The binder covers a patch on a hemerythrin-like metal-binding domain-containing protein from Desulfomonile tiedjei. This surface joins the target's N-terminal loop to two helical stretches, and offers tryptophan rings, exposed backbone, small polar side chains and a few charges.

Target sequence: MADWIPWSDDLNCNIAMIDEQHRELFRRFNVLGDAVWDGKGKEAVGELLDFLANYTIRHFGDEEALMATYKYPALAAHKKAHEDLVNEVQTFIQTYKTQEVNSSLIISVLNKLGDWTRGHIRGMDQEYSRYLKPKLDNL

The binder is a 70-residue miniprotein that lays two helices across the patch.

Starting sequence: SMSKEELKEEIKKTEDVLVDLREYLRELYIQLKAAGGKNATLQREIRITKGRIKYLEGYRKELKRRLRRA

Computed backbone of the complex, before any changes:
């Protein structure tokens, strides 16, 4: 059975720290996907949400710092996309804390956050990394 | 390769996830109807969920074929 959120090499931004962080995000989503296969999604979804609440702040901070350092023109739009994801994660955390954890919550975490993450990496992260890569290579 | 027992277990897991996905899809259609049939976010989630159901239905069919031959 394929991973819930499969990695592919076209997702590489070719910035080693960022690629490693992207792979860790995928790994953590797929831990929840595996737990769903084992009937343990209720136990695992809280762990993923806690991970995302902390890890995305660090990961987005690292990306935004790179973009700021090298004066990436679309930094503001990129930060807005990051803020939207952080807000979505917080909404899921509130639902998790205040409502019954059911299969719909677990699947919506995988679909909404997992697909957002892959799409963001394939689109906006590729755009900034292409802009930054020549500048990093000249150091 | 999977044993008969492993194939039966994998089929059961696939069927359990399909039940959850179909329930989630039903909820999405209810939400879309409540939104007047027009909501880009809900429509995208419906497409993703239907795609995953179709994939797992194919996977289950293949597992059942392997089980008959095991």
């Amino acid at each position: 059975m394929a991973d819930w959120i499969p990695w592919s090499d076209d997702l590489n931004c070719n910035i080693a720290m960022i690629d490693e962080q992207h792979r860790e995000l995928f790994r953590r989503f797929n831990v929840l996907g595996d737990a769903v296969w084992d009937g343990k999604g209720k136990e695992a979804v809280g762990e993923l949400l806690d991970f995302l609440a902390n890890y995305t702040i660090r990961h987005f901070g690292d990306e935004e710092a790179l973009m700021a350092t090298y004066k990436y023109p679309a930094l503001a739009a990129h930060k807005k996309a990051h803020e939207d994801l952080v807000n979505e994660v917080q909404t899921f955390i509130q639902t998790y804390k205040t409502q019954e954890v059911n299969s719909s919550l677990i699947i919506s975490v995988l679909n909404k956050l997992g697909d957002w993450t892959r799409g963001h990496i394939r689109g906006m992260d590729q755009e900034y990394s292409r802009y930054l890569k020549p500048k990093l290579d000249n150091l | 390769s999977m044993s008969k027992e492993e194939l039966k277990e994998e089929i059961k897991k696939t069927e359990d996830v399909l039940v959850d996905l179909r329930e989630y899809l039903r909820e999405l259609y209810i939400q879309l109807k409540a939104a007047g049939g027009k909501n880009a976010t809900l429509q995208r989630e419906i497409r993703i969920t239907k795609g995953r159901i179709k994939y797992l239905e194919g996977y289950r069919k293949e597992l059942k074929r392997r089980l008959r031959r095991a």

All structures here are computer models, and each outcome is a prediction drawn from them, not a measurement. Every mutant is made from, and compared with, the working design, meaning the best binder so far.

## Positions 43, 51 and 52

What do Gln43Ile, Gly51Asp and Arg52Lys do together in the binder's second helix?

Prediction: The modelled interaction gets stronger, and this mutant becomes the working design. Like the arginine, Lys52 lies against target Trp4 and hydrogen-bonds to its backbone. Positions 43 and 51 make no lasting contact before or after, while binder Leu56 gains contact with target Met1. No single replacement can be given the credit.

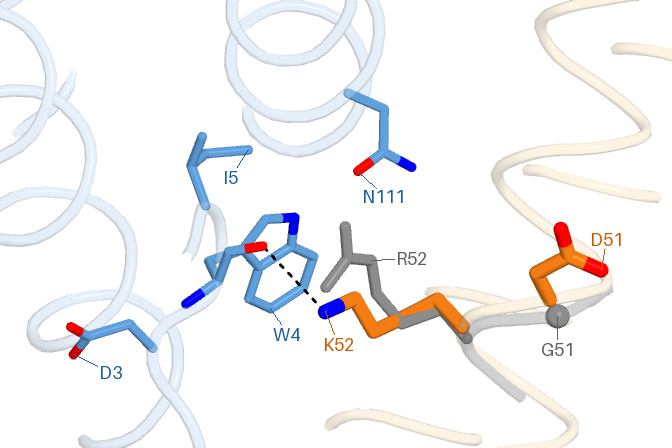
Arg52Lys and Gly51Asp near target Asp3, Trp4, Ile5 and Asn111, with old side chains gray, new ones orange and target residues blue. In every panel, a dashed line is a polar contact in that particular model; the discussion ignores those that don't recur across predictions.

## Position 48

How does Ile48Arg, which puts a charge on the second helix, fare?

Prediction: Predicted binding is reduced, so Ile48 stays. The isoleucine rests against target Asn111 and Asp115. Arginine forms a salt bridge with Asp115 but leaves Asn111, and binder Arg44 loses its own bridge to Asp115, so the new pair may merely displace an old one. Binder Glu10 and Leu21 also lose touch with target Trp37 and Trp4, respectively.

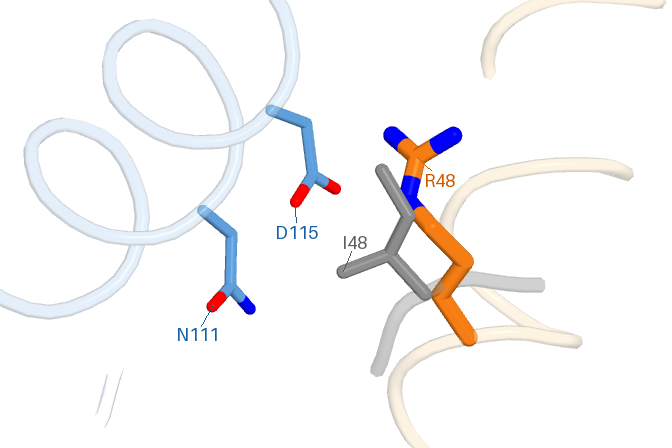
Ile48Arg beside target Asn111 and Asp115.

## Position 52

What follows from Lys52Met, which keeps a long side chain but removes its charge?

Prediction: By the model, this mutant is far less likely to bind, and it cannot be placed reliably on the target. Methionine cannot donate lysine's hydrogen bond to the backbone of target Trp4, a plausible cause.

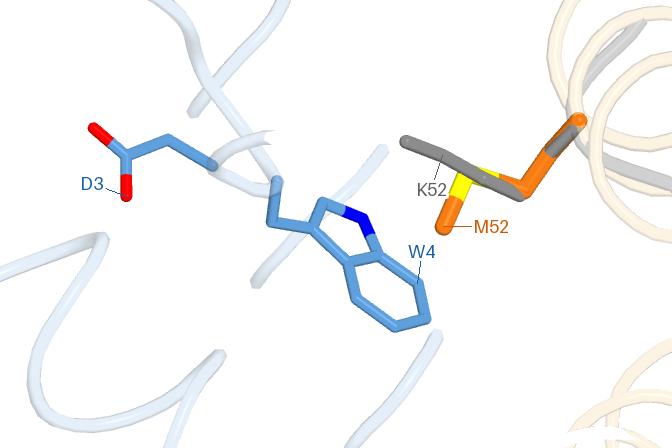
Lys52Met laid onto the working design's pose, with target Asp3 and Trp4.

## Position 13

Turning to the first helix, what is the effect of Lys13Val?

Prediction: The predicted effect is strongly negative, and no dependable complex emerges. Lys13 lies along target Trp37 and pairs with target Asp38. Short, uncharged valine cannot form that salt bridge and probably covers less of the ring.

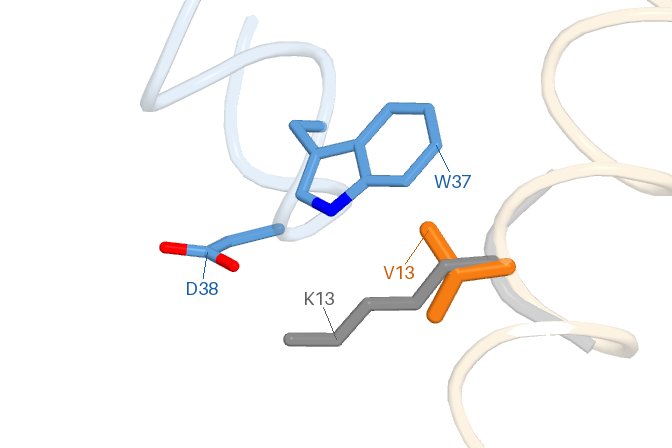
Lys13Val overlaid on the working design's pose, near target Trp37 and Asp38.

## Position 52 again

What about a branched side chain, with Lys52Ile?

Prediction: The modelled interaction gets much weaker, leaving the binder's placement uncertain. Isoleucine, like methionine, has no side-chain donor for the backbone of target Trp4. Arginine and lysine both do, which suggests that hydrophobic contact alone is insufficient here.

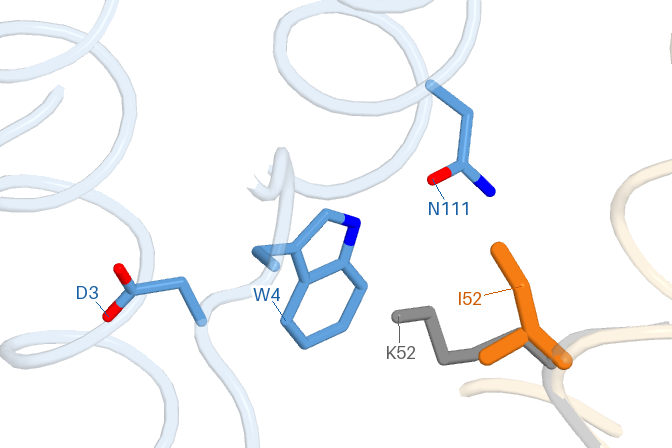
Lys52Ile set on the working design's pose, with target Asp3, Trp4 and Asn111.

## Positions 48, 55 and 59

Suppose the second helix takes Ile48Thr, Tyr55Phe and Tyr59Phe at once: what happens?

Prediction: Predicted binding falls sharply, with no trustworthy arrangement of the chains. In the working design, Ile48 meets target Asn111 and Asp115, Tyr55 hydrogen-bonds to the backbone of target Ala2, and Tyr59 touches target Met1 and Trp37. The missing tyrosine hydroxyls or the smaller, polar threonine could be responsible, but their effects cannot be separated.

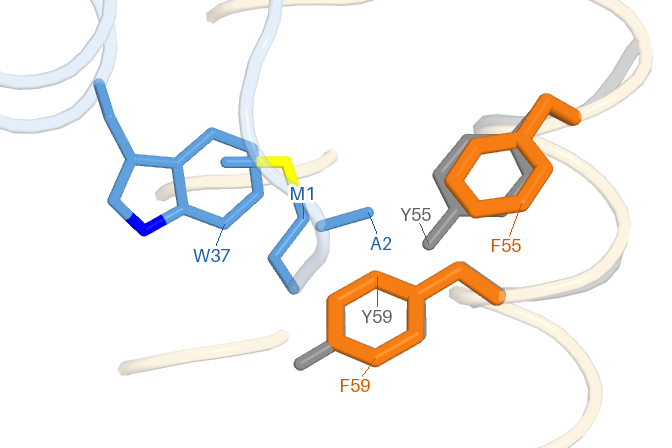
Tyr55Phe and Tyr59Phe on the working design's pose, with target Met1, Ala2 and Trp37.

## Positions 20, 24 and 44

How do Asp20Glu and Tyr24Trp in the first helix combine with Arg44Ile in the second?

Prediction: The model finds binding much less likely and settles on no clear complex. Asp20 hydrogen-bonds to target Ser103, Tyr24 covers target Ser104, Ile107 and Ser108, and Arg44 pairs with target Asp115. The mutant enlarges the first two and removes the charge of the third, any of which might matter.

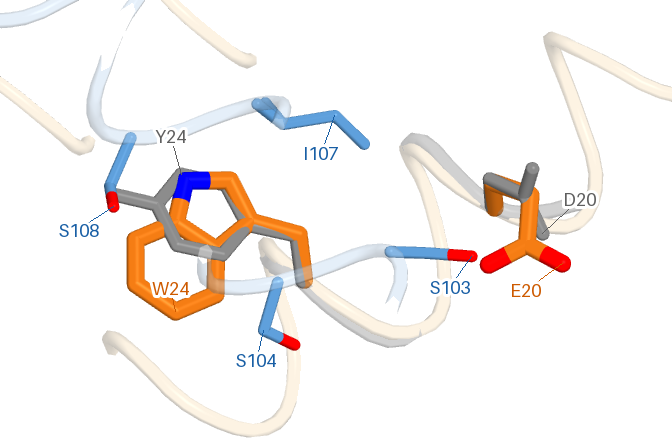
Tyr24Trp and Asp20Glu on the working design's pose, with target Ser103, Ser104, Ile107 and Ser108.

## Positions 20, 41 and 48

What if Asp20Glu comes instead with Thr41Glu and Ile48Phe in the second helix?

Prediction: Predicted binding is greatly reduced. Glu41 forms a salt bridge with target Lys112, which threonine only grazes, and binder Tyr24 gains a hydrogen bond to target Ser108. However, Glu20 touches target Ser103 without aspartate's hydrogen bond, and Phe48 keeps target Asp115 but loses Asn111. New polar contacts do not guarantee a better design, though no one replacement can be blamed.

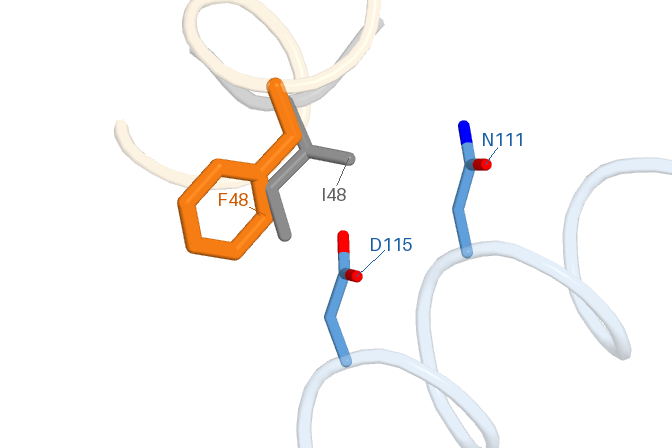
Ile48Phe next to target Asn111 and Asp115.

## Position 24

Which way does Tyr24Arg, made alone, move the design?

Prediction: The effect on predicted binding is large and negative, and the model cannot position the binder with confidence. Tyrosine spreads its ring over target Ser104, Ile107 and Ser108. Flexible, charged arginine is probably a poor cover for this uncharged stretch of helix.

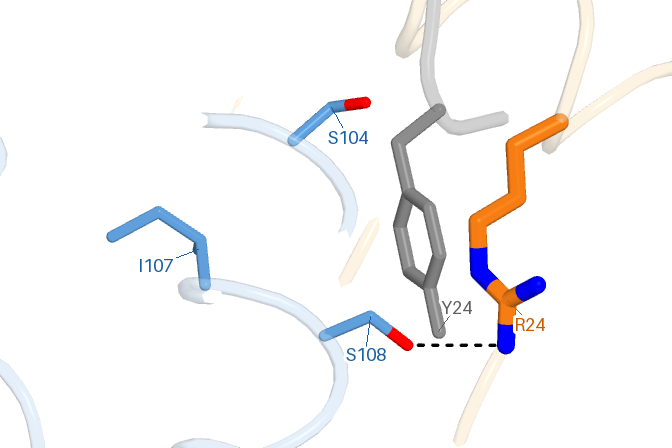
Tyr24Arg overlaid on the working design's pose, by target Ser104, Ile107 and Ser108.

## Position 13 again

What comes of Lys13Arg, which exchanges one positive side chain for another?

Prediction: The modelled interaction weakens greatly. Arginine still contacts target Trp37, but the salt bridge to target Asp38 disappears. Taken with the valine result, this suggests that the site needs a charge in just the place where lysine puts it.

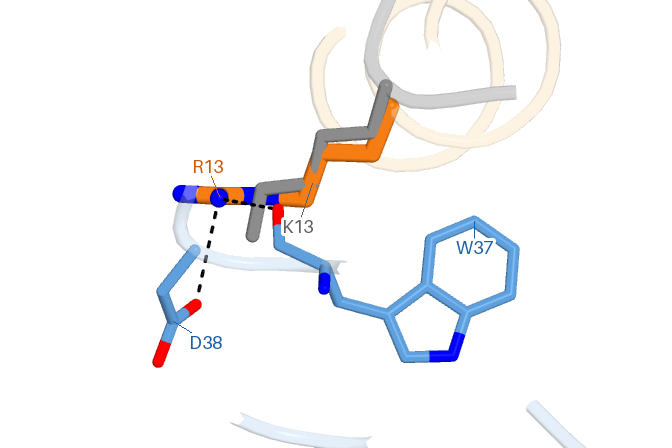
Lys13Arg with target Trp37 and Asp38.

## Position 48 again

How does the unbranched, hydrophobic replacement Ile48Met compare?

Prediction: This mutant is less likely to bind, by the model, and is set aside. Methionine touches target Asn111 and Asp115 just as isoleucine does, while binder Tyr55 loses its hydrogen bond to the backbone of target Ala2. The contacts at position 48 itself do not explain the decline.

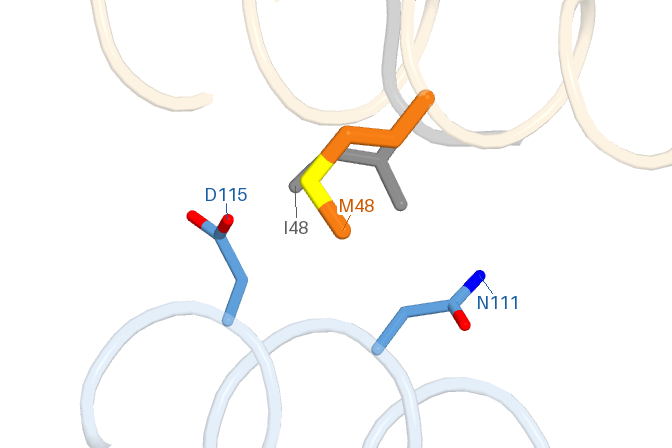
Ile48Met alongside target Asn111 and Asp115.

## Position 45

What happens when Glu45Leu trades an acid for a hydrophobic side chain on the second helix?

Prediction: Predicted binding is improved, and Leu45 joins the working design. Glutamate lies against target Lys112 without a salt bridge. Leucine keeps that contact and adds target Asn111, perhaps fitting better against the carbon portions of these side chains. Binder Tyr55 loses its bond to target Ala2 here too, so that loss alone does not decide an outcome.

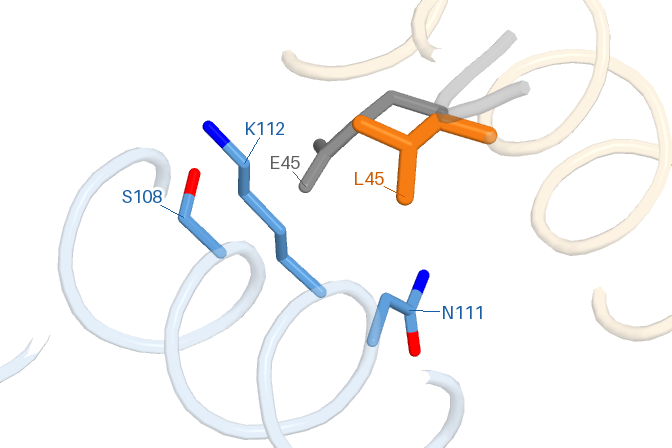
Glu45Leu near target Ser108, Asn111 and Lys112.

## Position 14

What does shortening a first-helix side chain with Thr14Ala do?

Prediction: The modelled interaction gets much stronger, and Ala14 is carried forward. Threonine only brushes target Trp37, whereas alanine sits against it. Binder Tyr55 regains its hydrogen bond to the backbone of target Ala2, and binder Tyr59 gains one to that of target Met1. The smaller, helix-favoring residue may let the binder seat more closely.

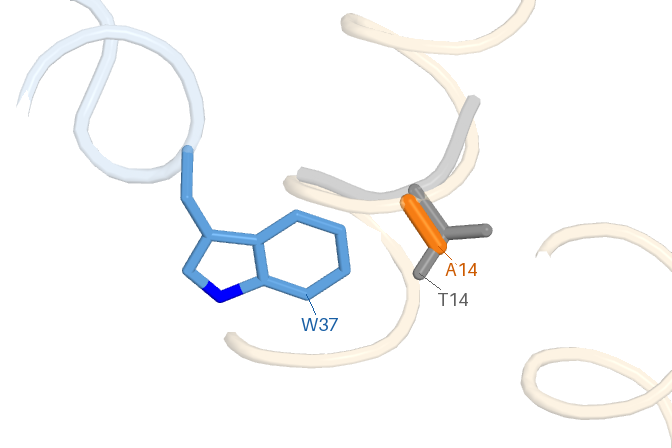
Thr14Ala beside target Trp37.

## Position 45 again

Where does a positive charge, introduced by Leu45Lys, take the design?

Prediction: Binding becomes far less likely in the model, which finds no reliable placement. Leucine rests on target Asn111 and Lys112, and a lysine here may be repelled by the latter. That would fit with both glutamate and leucine being tolerated.

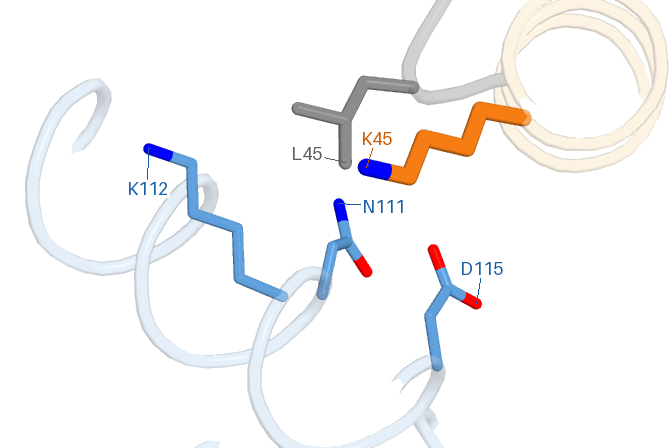
Leu45Lys laid onto the working design's pose, with target Asn111, Lys112 and Asp115.

## Position 17

What is the result of Val17Ile, which adds one carbon on the first helix?

Prediction: The predicted effect is negative, so Val17 remains. Isoleucine keeps valine's contacts with target Trp4 and Trp37 and also reaches target Val36, but binder Tyr59 loses its hydrogen bond to target Met1. The added bulk may shift how the binder sits.

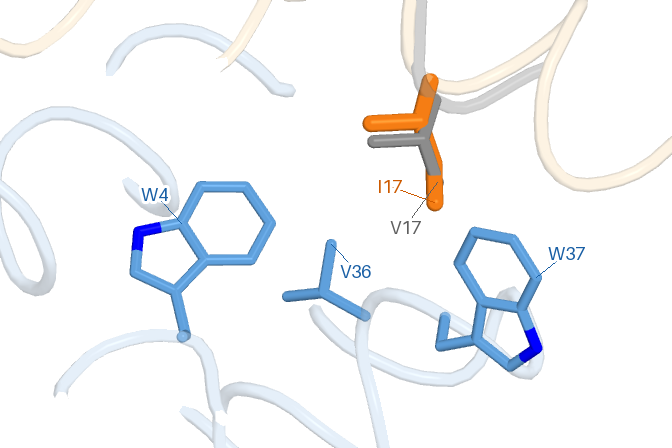
Val17Ile among target Trp4, Val36 and Trp37.

## Position 59

How does a larger ring on the second helix, from Tyr59Trp, perform?

Prediction: Predicted binding is reduced, and Tyr59 is kept. Tryptophan still touches target Met1 but gives up the backbone hydrogen bond and the contact with target Trp37. That target ring loses binder Glu10, Lys13 and Ala14 and meets Lys52 and Tyr55 instead, while binder Glu10 nears the like charge of target Asp38. The larger side chain seems to rearrange this end of the interface.

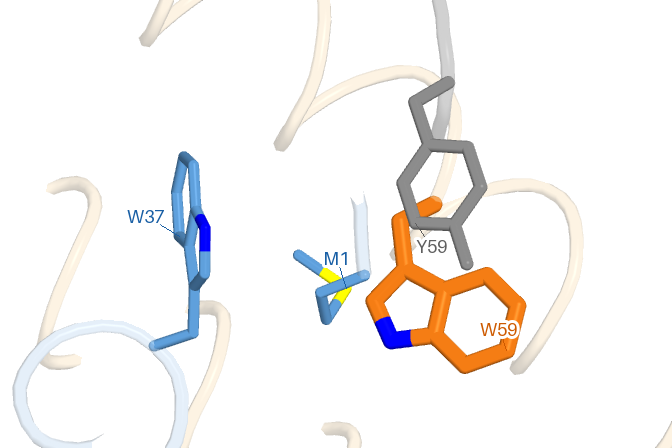
Tyr59Trp with target Met1 and Trp37.

## What this target wants

The best design overall carries Thr14Ala, Gln43Ile, Glu45Leu, Gly51Asp and Arg52Lys. By the model it is far more likely to bind than the starting design, and its interface is predicted with confidence.

Final sequence: SMSKEELKEEIKKAEDVLVDLREYLRELYIQLKAAGGKNATLIRLIRITKDKIKYLEGYRKELKRRLRRA

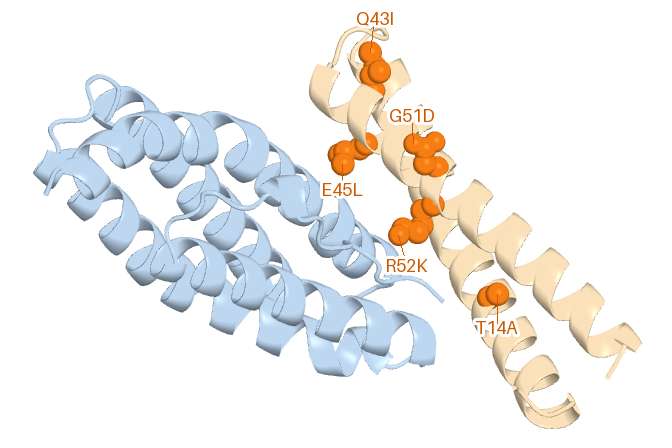
The final complex, with the target pale blue, the binder pale orange and side chains that differ from the start as orange spheres.

On the binder's first helix, the predictions favor compact nonpolar side chains, Ala14 against target Trp37 and Val17 against target Trp4 and Trp37. They also favor lysine at 13 to pair with target Asp38, and tyrosine at 24 to cover the surface around target Ile107. Binder Glu10, Asp20, Leu21, Glu27, Arg44, Thr49, Tyr55 and Leu56 make contacts too, but none is tested alone.

On the second helix, the predictions favor hydrogen-bonding side chains facing the target's N-terminal backbone, as Lys52, Tyr55 and Tyr59 provide, and aliphatic Leu45 and Ile48 around target Asn111. Across the binder, they argue against nonpolar residues at 52, valine or arginine at 13, positive charges at 24, 45 and 48, and extra bulk at 14, 17 and 59.